# Refining a nanobody against a Clostridium RusA endonuclease

The nanobody covered a patch of β-strands, adjoining loops and the end of a helix on its target, a RusA family crossover junction endodeoxyribonuclease from Clostridium. Every structure and binding outcome described here was computed, and none came from a measurement.

Target sequence: MEKFRVAFIVPGEPKGKGRPRFNTKTGRTYTPGDTINYENLVKVQYQTLVGDKYTDKPIEAVITCYYGMPKSMSKSNREKVYHGKLRPTKKPDLDNIAKIVLDSLNGLAYKDDSQVVSLRIDKHYADKPLVKVELYEVEHE

Starting nanobody: QVQLVESGGALVQPGGSLRLSCAASGFTSSPIPARWYRQAPGKEREWVAGMILVTGSTSYEDSVKGRFTISRDDARNTVYLQMNSLKPEDTAVYYCNVENRYNYWGQGTQVTVSS

This is the structural model for those sequences.
Amino acid sequence: MEKFRVAFIVPGEPKGKGRPRFNTKTGRTYTPGDTINYENLVKVQYQTLVGDKYTDKPIEAVITCYYGMPKSMSKSNREKVYHGKLRPTKKPDLDNIAKIVLDSLNGLAYKDDSQVVSLRIDKHYADKPLVKVELYEVEHE
Amino acid sequence: QVQLVESGGALVQPGGSLRLSCAASGFTSSPIPARWYRQAPGKEREWVAGMILVTGSTSYEDSVKGRFTISRDDARNTVYLQMNSLKPEDTAVYYCNVENRYNYWGQGTQVTVSS
């Protein structure tokens, strides 16, 4: 039986989970629309690129966040990106990205992101922004 | 386990060409940035070329621009360095460097450009 191992990409600038907002007219909290849109994109990318693979086992998640190199970035700084010597230090923060990505996969890759027992997440620059997501079953004893 | 194996280093005459290969095994998906470095005797290791593998975008050290080309073969999980118009100054041990969760290095392959 083949081990659960999947990888997919989410195009566009990395997004974090937006804080719930309070609507002073209705007295209700709500999730910002760009958060909902990004969550839907993650789900669509999983379904399109991976399909219906699902696991009930513990998972290691590896998330690589590629932030776009700003148009204003100097030639010298662009070279540092290719040297591996320049990383983004701007928002969104990695914990917020991990939250939105892993929550979006509930009911698709796994039942609940509590199944993620190991998480690695990193920031990098790229010429085109995207988030790469890899999920592996954890080898146990 | 992830392994990198460089190959293709040889003795060539000035003006000659070589193609270096970096075969990667044990990766579960496409590696993130691949780089070539070189180290001449008695000198510091220097960056030569890099590729953002997820997008295919490339960059080169100025002294090799137009002569060297980094490329890949996704089916073979291999990164290449095509070296044309070789000069004695290109003599070095060439190393590949691939990043996938960890920063991996190969053992190196010797390139000697001599008449």

Residues are numbered sequentially along each chain, not by an antibody scheme. In the starting model, binder R35, Y37, W47, I52, S57 and S59 gathered around target Y82 and H83 at the helix end. Binder I32 and V54 rested on the strands at target Y66, while binder E99 formed a salt bridge with target R87.

A script chose the replacements. Each variant was built on the best design so far, called the incumbent, and compared with it.

## 1. S30L

Binder S30, in CDR1, only grazed target K132. When S30L was introduced into the starting design, predicted binding held about steady.

The leucine found no lasting contact, and the nanobody shifted: its L53 reached target Y66 and D127, while its V54 left Y66. Such gains and losses may have cancelled out. The starting design remained the incumbent.

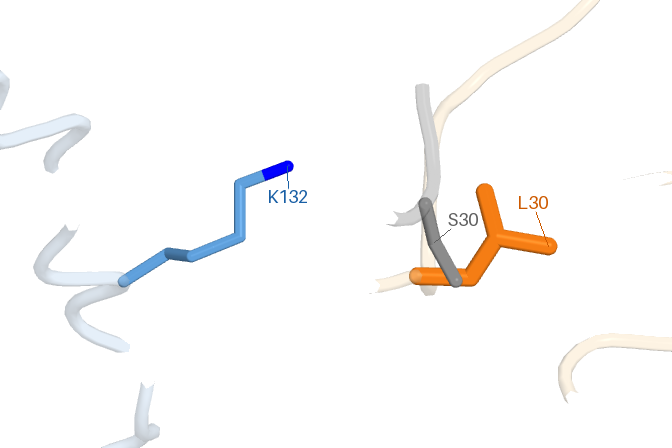
S30L beside target K132, with the old side chain in gray, the new one in orange and the target in blue. Throughout, dashed lines are the polar contacts of just the one model drawn; the text follows the consensus of the predictions, so the two can differ.

## 2. T28S/N100S

In CDR1, T28 brushed target E134 and Y136, while N100 in CDR3 had no regular partner. What this variant did to predicted binding was improve it, and both serines were carried forward.

S28 made no persistent contact, and S100 only skimmed target R87 and R120. Elsewhere, binder R35 settled against target G84. These contacts did not clearly explain the gain, and neither replacement could be credited alone.

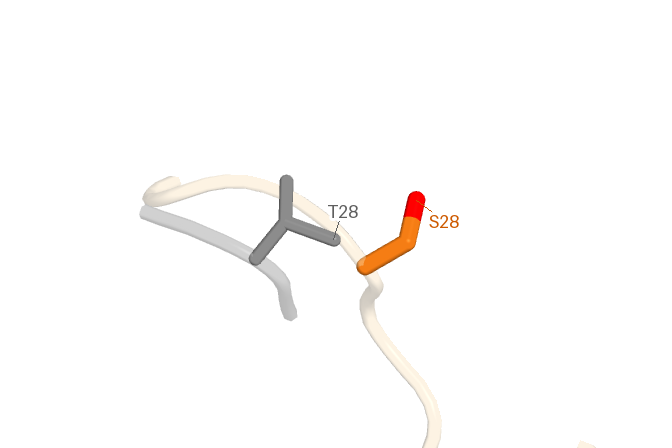
T28S, with the old binder laid onto the new pose and no target residue near enough to draw.

## 3. T55L

T55, in CDR2, lay against target D127 and hydrogen-bonded to it. When T55L was introduced into the incumbent, modelled binding was improved, so the leucine was kept.

L55 bonded to D127 through its backbone and rested on both D127 and target K128. Binder S30 also gained a backbone hydrogen bond to target K132. Lysine has a long hydrocarbon stem beneath its charge, which probably offered leucine a suitable surface while the backbone preserved the polar link.

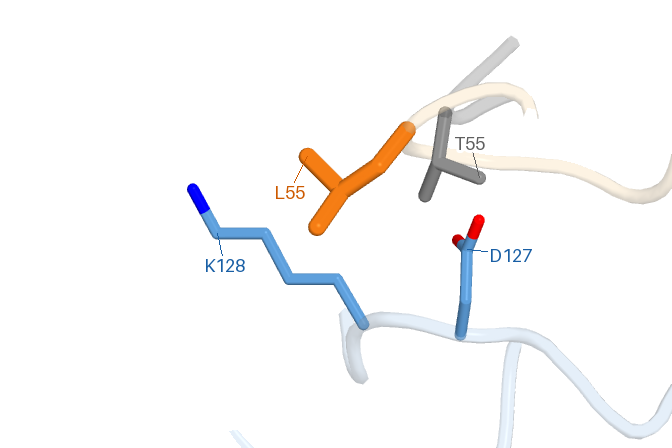
T55L with target D127 and K128.

## 4. R35H

Binder R35 hydrogen-bonded to the backbone of target Y82 and H83 and leaned on H83 and G84. The predicted effect of R35H on binding was strongly negative, and the incumbent stood.

No reliable pose emerged, so new contacts could not be assigned. Arginine can donate several hydrogen bonds to the carbonyls exposed at a helix end, and histidine was probably too short to do the same.

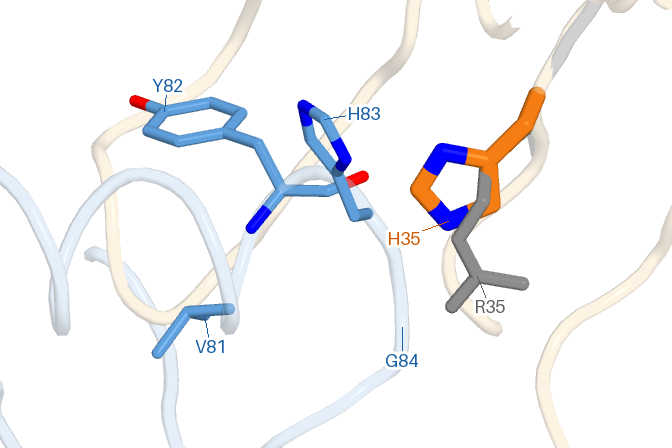
R35H laid onto the incumbent's pose, with target V81, Y82, H83 and G84.

## 5. R35F

The same arginine, with its bonds to the backbone of target Y82 and H83, was replaced by phenylalanine. With R35F, computed binding suffered badly, and arginine stayed.

This variant could not be placed with confidence either. Phenylalanine's side chain donates no hydrogen bonds, so the two results together suggested that the site needed arginine's reach and donor groups, for which a ring was no substitute.

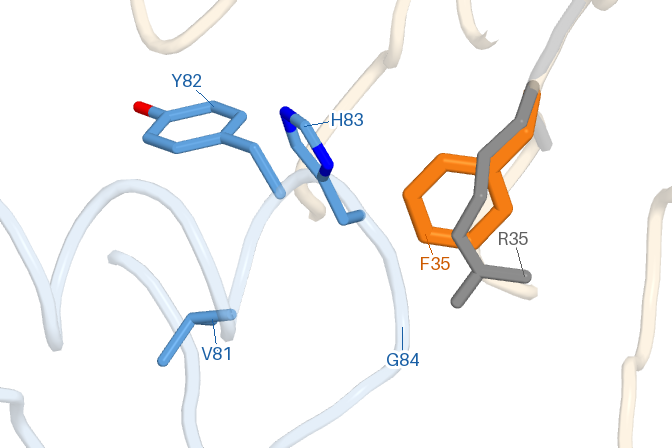
R35F laid onto the incumbent's pose, with target V81, Y82, H83 and G84.

## 6. I52F/V54P

In CDR2, I52 nestled against target V81, Y82 and D127. Its neighbor V54 touched target Y66 and L130 and made a backbone hydrogen bond to D127. The prediction for I52F/V54P was highly unfavorable to binding, and the pair was dropped.

The binding geometry was uncertain. Phenylalanine may have crowded the helix, or proline, which restricts the backbone and lacks an amide hydrogen, may have disturbed the loop.

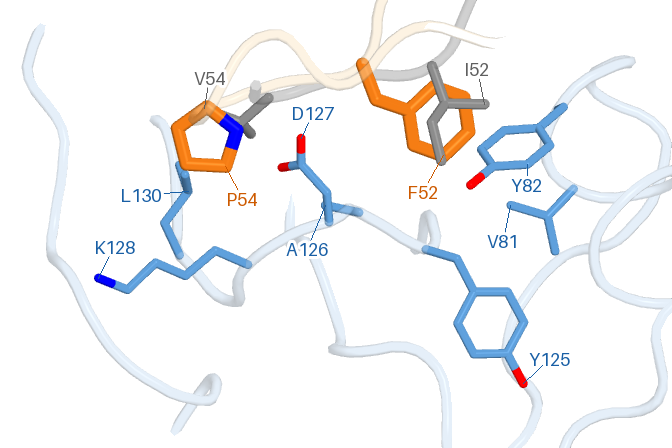
I52F/V54P among target residues including V81, Y82, D127 and L130.

## 7. G50K/I52Y

Binder G50 made glancing contact with target Y82, and binder I52 sat against V81, Y82 and D127. When G50K/I52Y was introduced, predicted binding declined steeply, leaving the incumbent in place.

There was no dependable pose to inspect. Both replacements added bulk near Y82, so crowding was a plausible cause, though either or both could have been responsible.

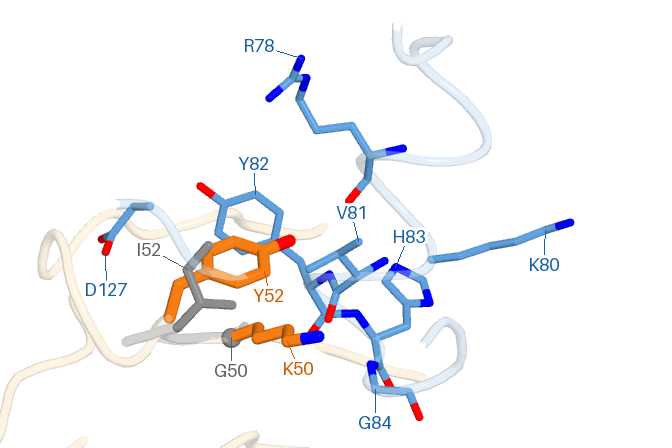
G50K/I52Y laid onto the incumbent's pose, near target residues including V81, Y82, H83 and D127.

## 8. S29R/G56S

Binder S29 hydrogen-bonded to target E134, and the backbone of binder G56 bonded to target D127. What S29R/G56S did to modelled binding was reduce it sharply, and neither replacement was retained.

The model offered no trustworthy arrangement of the complex. Despite the nearby glutamate, arginine may have been too large for the site. Alternatively, the CDR2 turn may have relied on backbone angles that favor glycine.

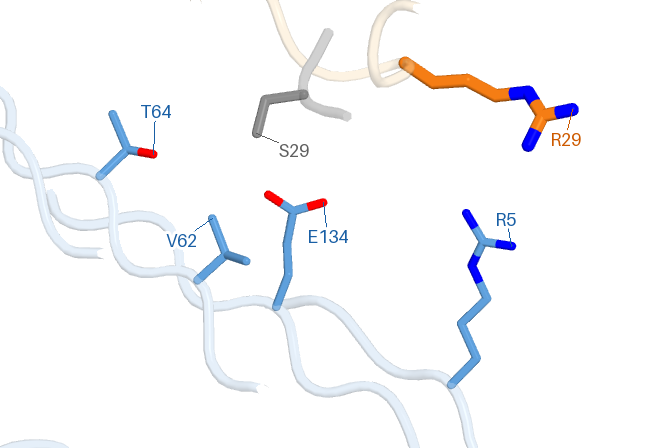
S29R laid onto the incumbent's pose, with target R5, V62, T64 and E134.

## 9. L55T/E99D

Binder L55 rested on target D127 and K128, and E99 in CDR3 paired with the charge of target R87. When L55T/E99D was introduced, predicted binding was greatly weakened, so the incumbent was unchanged.

T55 still touched D127 and K128, but the shorter D99 scarcely reached R87 and lost the salt bridge. Undoing the earlier leucine gain likely accounted for part of the decline, while the aspartate's share could not be separated out.

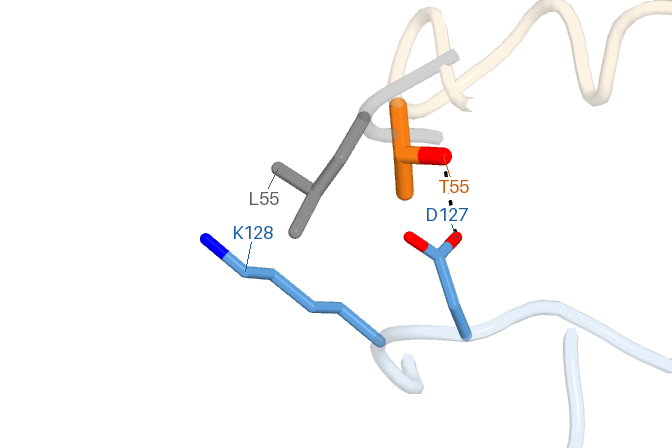
L55T with target D127 and K128.

## 10. S29Y

Binder S29, the hydrogen-bond partner of target E134, was now replaced on its own. The computed effect of S29Y on binding was negative, and serine remained.

The tyrosine lay against target I9 and K132 without bonding to E134. Binder S30 and Y37 also lost hydrogen bonds, to target K132 and H83 respectively. A large side chain seemed to fit poorly here, a reading also compatible with the earlier arginine variant.

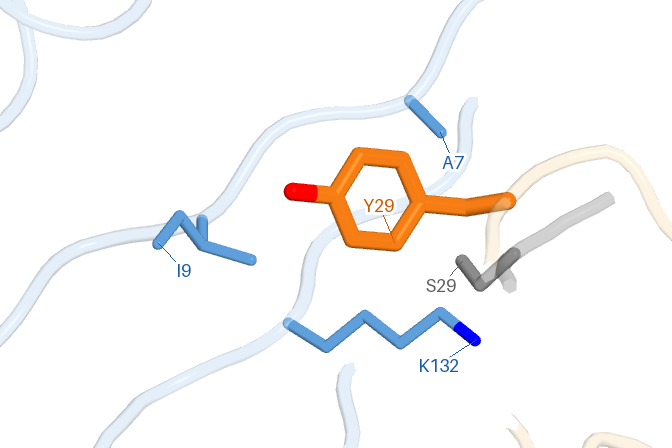
S29Y, with the old binder laid onto the new pose, beside target A7, I9 and K132.

## 11. P33Q

P33, in CDR1, had no sustained contact with the target. With P33Q, predicted binding improved greatly, and this variant became the incumbent.

Q33 hydrogen-bonded to the backbone of target V81 and pressed against Y82. Binder S29 gained contacts with target V62 and Y136, although binder R35 no longer leaned on H83 and G84. The glutamine amide probably supplied a new anchor at the helix end, and removing proline may also have let the loop settle onto the strands.

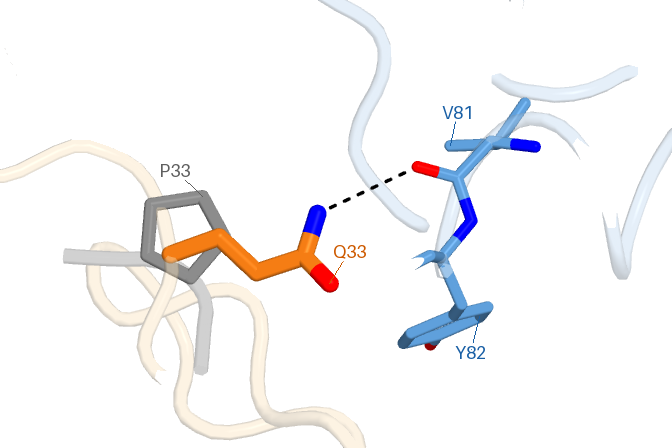
P33Q with target V81 and Y82.

## 12. I52D

Binder I52 now sat against target Y82 and A126. The prediction for I52D showed a severely unfavorable effect on binding, and isoleucine was retained.

No convincing pose was found. Burying a charge against this largely nonpolar patch would be costly, so the position probably needed a hydrophobic side chain.

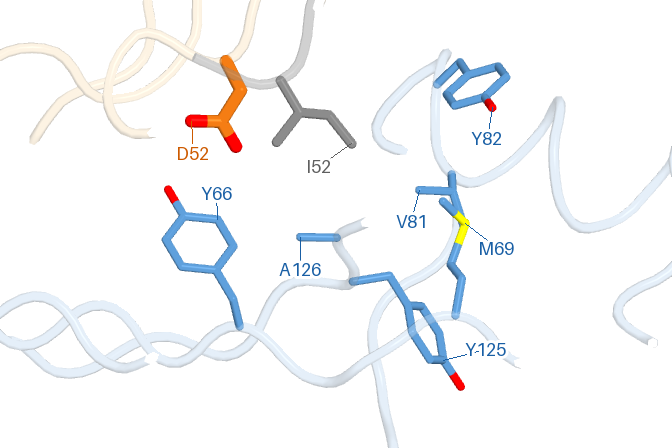
I52D among target Y66, M69, V81, Y82, Y125 and A126.

## 13. I32S/Q33M

Binder I32 touched target Y66 and H124, while binder Q33 bonded to the V81 backbone and lay on Y82. When I32S/Q33M was introduced, modelled binding declined, and the variant was set aside.

S32 kept H124 but lost Y66, and M33 kept Y82 but lost the hydrogen bond. Either loss could have mattered, and a restored salt bridge between binder E99 and target R87 apparently did not compensate.

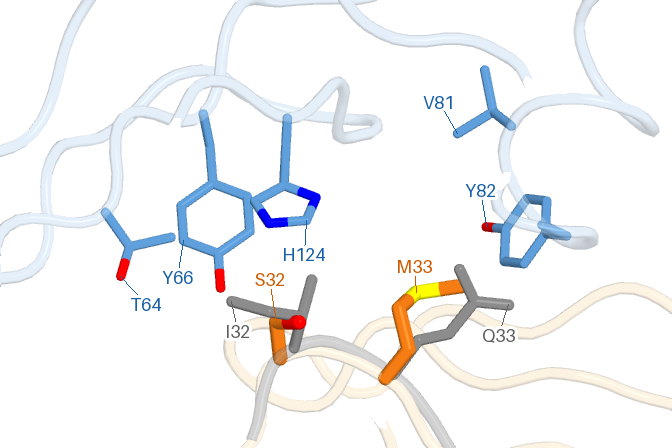
I32S/Q33M with target T64, Y66, V81, Y82 and H124.

## 14. I32S/I52L

Of these two binder isoleucines, I32 contacted target Y66 and H124, and I52 contacted target Y82 and A126. What I32S/I52L did to predicted binding was reduce it, so both isoleucines stayed.

S32 again held only H124, while L52 lay against target V81 and Y82. Two declines sharing I32S hinted that the Y66 contact was valuable, but no variant isolated that replacement.

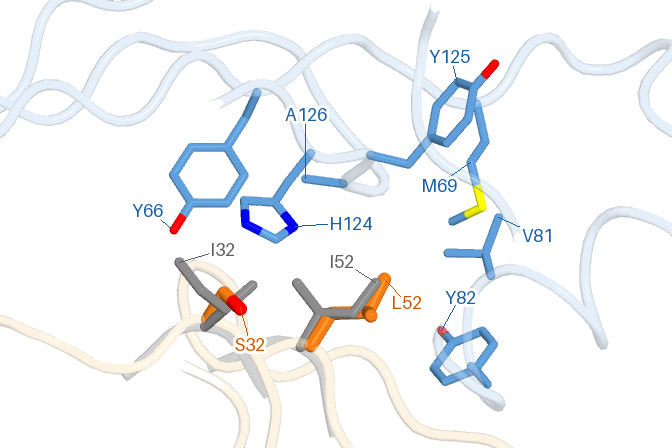
I32S/I52L among target residues including Y66, V81, Y82, H124 and A126.

## 15. S30L

By this point binder S30 hydrogen-bonded to target K132 and E134, with a further bond from its backbone to E134. When S30L was introduced into this incumbent, computed binding was left essentially unchanged, and serine was kept.

L30 preserved the backbone bond and lay along both target side chains, while binder S28 and S29 lost contacts with target Y136. Nonpolar contact seemed to roughly repay what was given up.

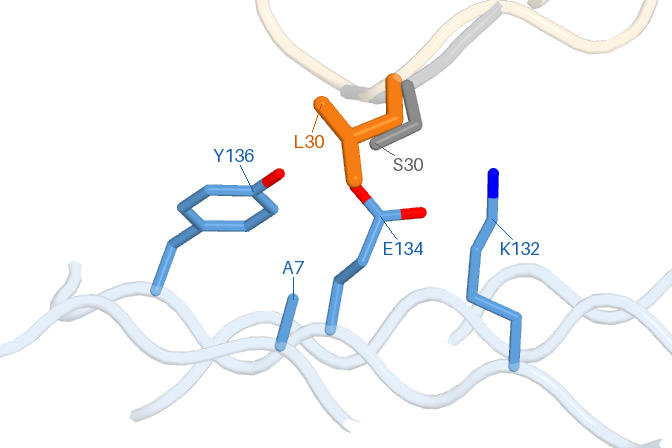
S30L with target A7, K132, E134 and Y136.

## 16. V54I/S59Y

Binder V54 rested on target Y66 and L130, and binder S59 on target Y82. The predicted effect of V54I/S59Y on binding was negative, and the incumbent held.

I54 added a contact with target K132, and Y59 a hydrogen bond to target D127. However, binder I52 came away from Y82, and binder S57 lost its hydrogen bond to that tyrosine. The larger residues may have gained their contacts at the expense of more useful ones.

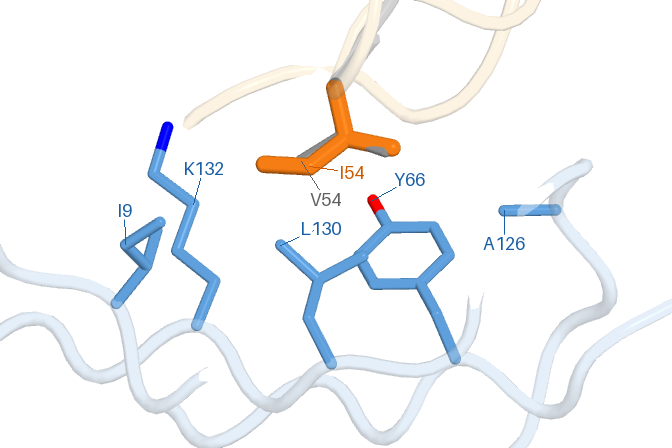
V54I with target I9, Y66, A126, L130 and K132.

## The final design and what the target wants

The best design carried T28S/P33Q/T55L/N100S. It was predicted to bind far better than the starting nanobody, and its interface was modelled with confidence.

Final nanobody: QVQLVESGGALVQPGGSLRLSCAASGFSSSPIQARWYRQAPGKEREWVAGMILVLGSTSYEDSVKGRFTISRDDARNTVYLQMNSLKPEDTAVYYCNVESRYNYWGQGTQVTVSS

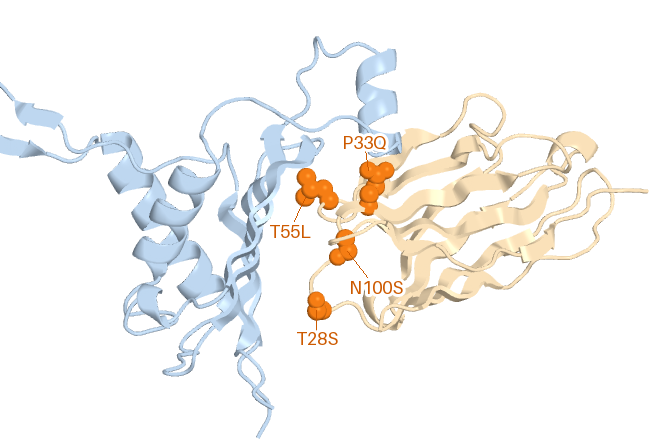
The whole final complex, with the target in pale blue, the binder in pale orange and the side chains that differ from the start as orange spheres.

The predictions favored a binder that hydrogen-bonded to the target's helix-end backbone and closely surrounded target Y82. That meant long hydrogen-bond donors on the binder, glutamine at 33 and arginine at 35, with hydrophobic isoleucine at 52. Binder W47, S57 and S59 completed the enclosure.

Over the strands and adjoining loop, the favored design placed aliphatic residues at binder positions 32, 54 and 55, against target Y66, H124, K128 and L130. It kept a small serine at binder position 29, whereas position 30 accepted serine or leucine. The serines at 28 and 100 were supported only as a pair.

The predictions argued against histidine or phenylalanine at binder position 35, a negative charge at 52 and a bulky ring at 29. More tentatively, because the evidence came from paired replacements, they discouraged shortening binder I32 or E99, altering V54 or G56 in the CDR2 turn, and adding bulk around target Y82 at binder positions 50, 52 or 59.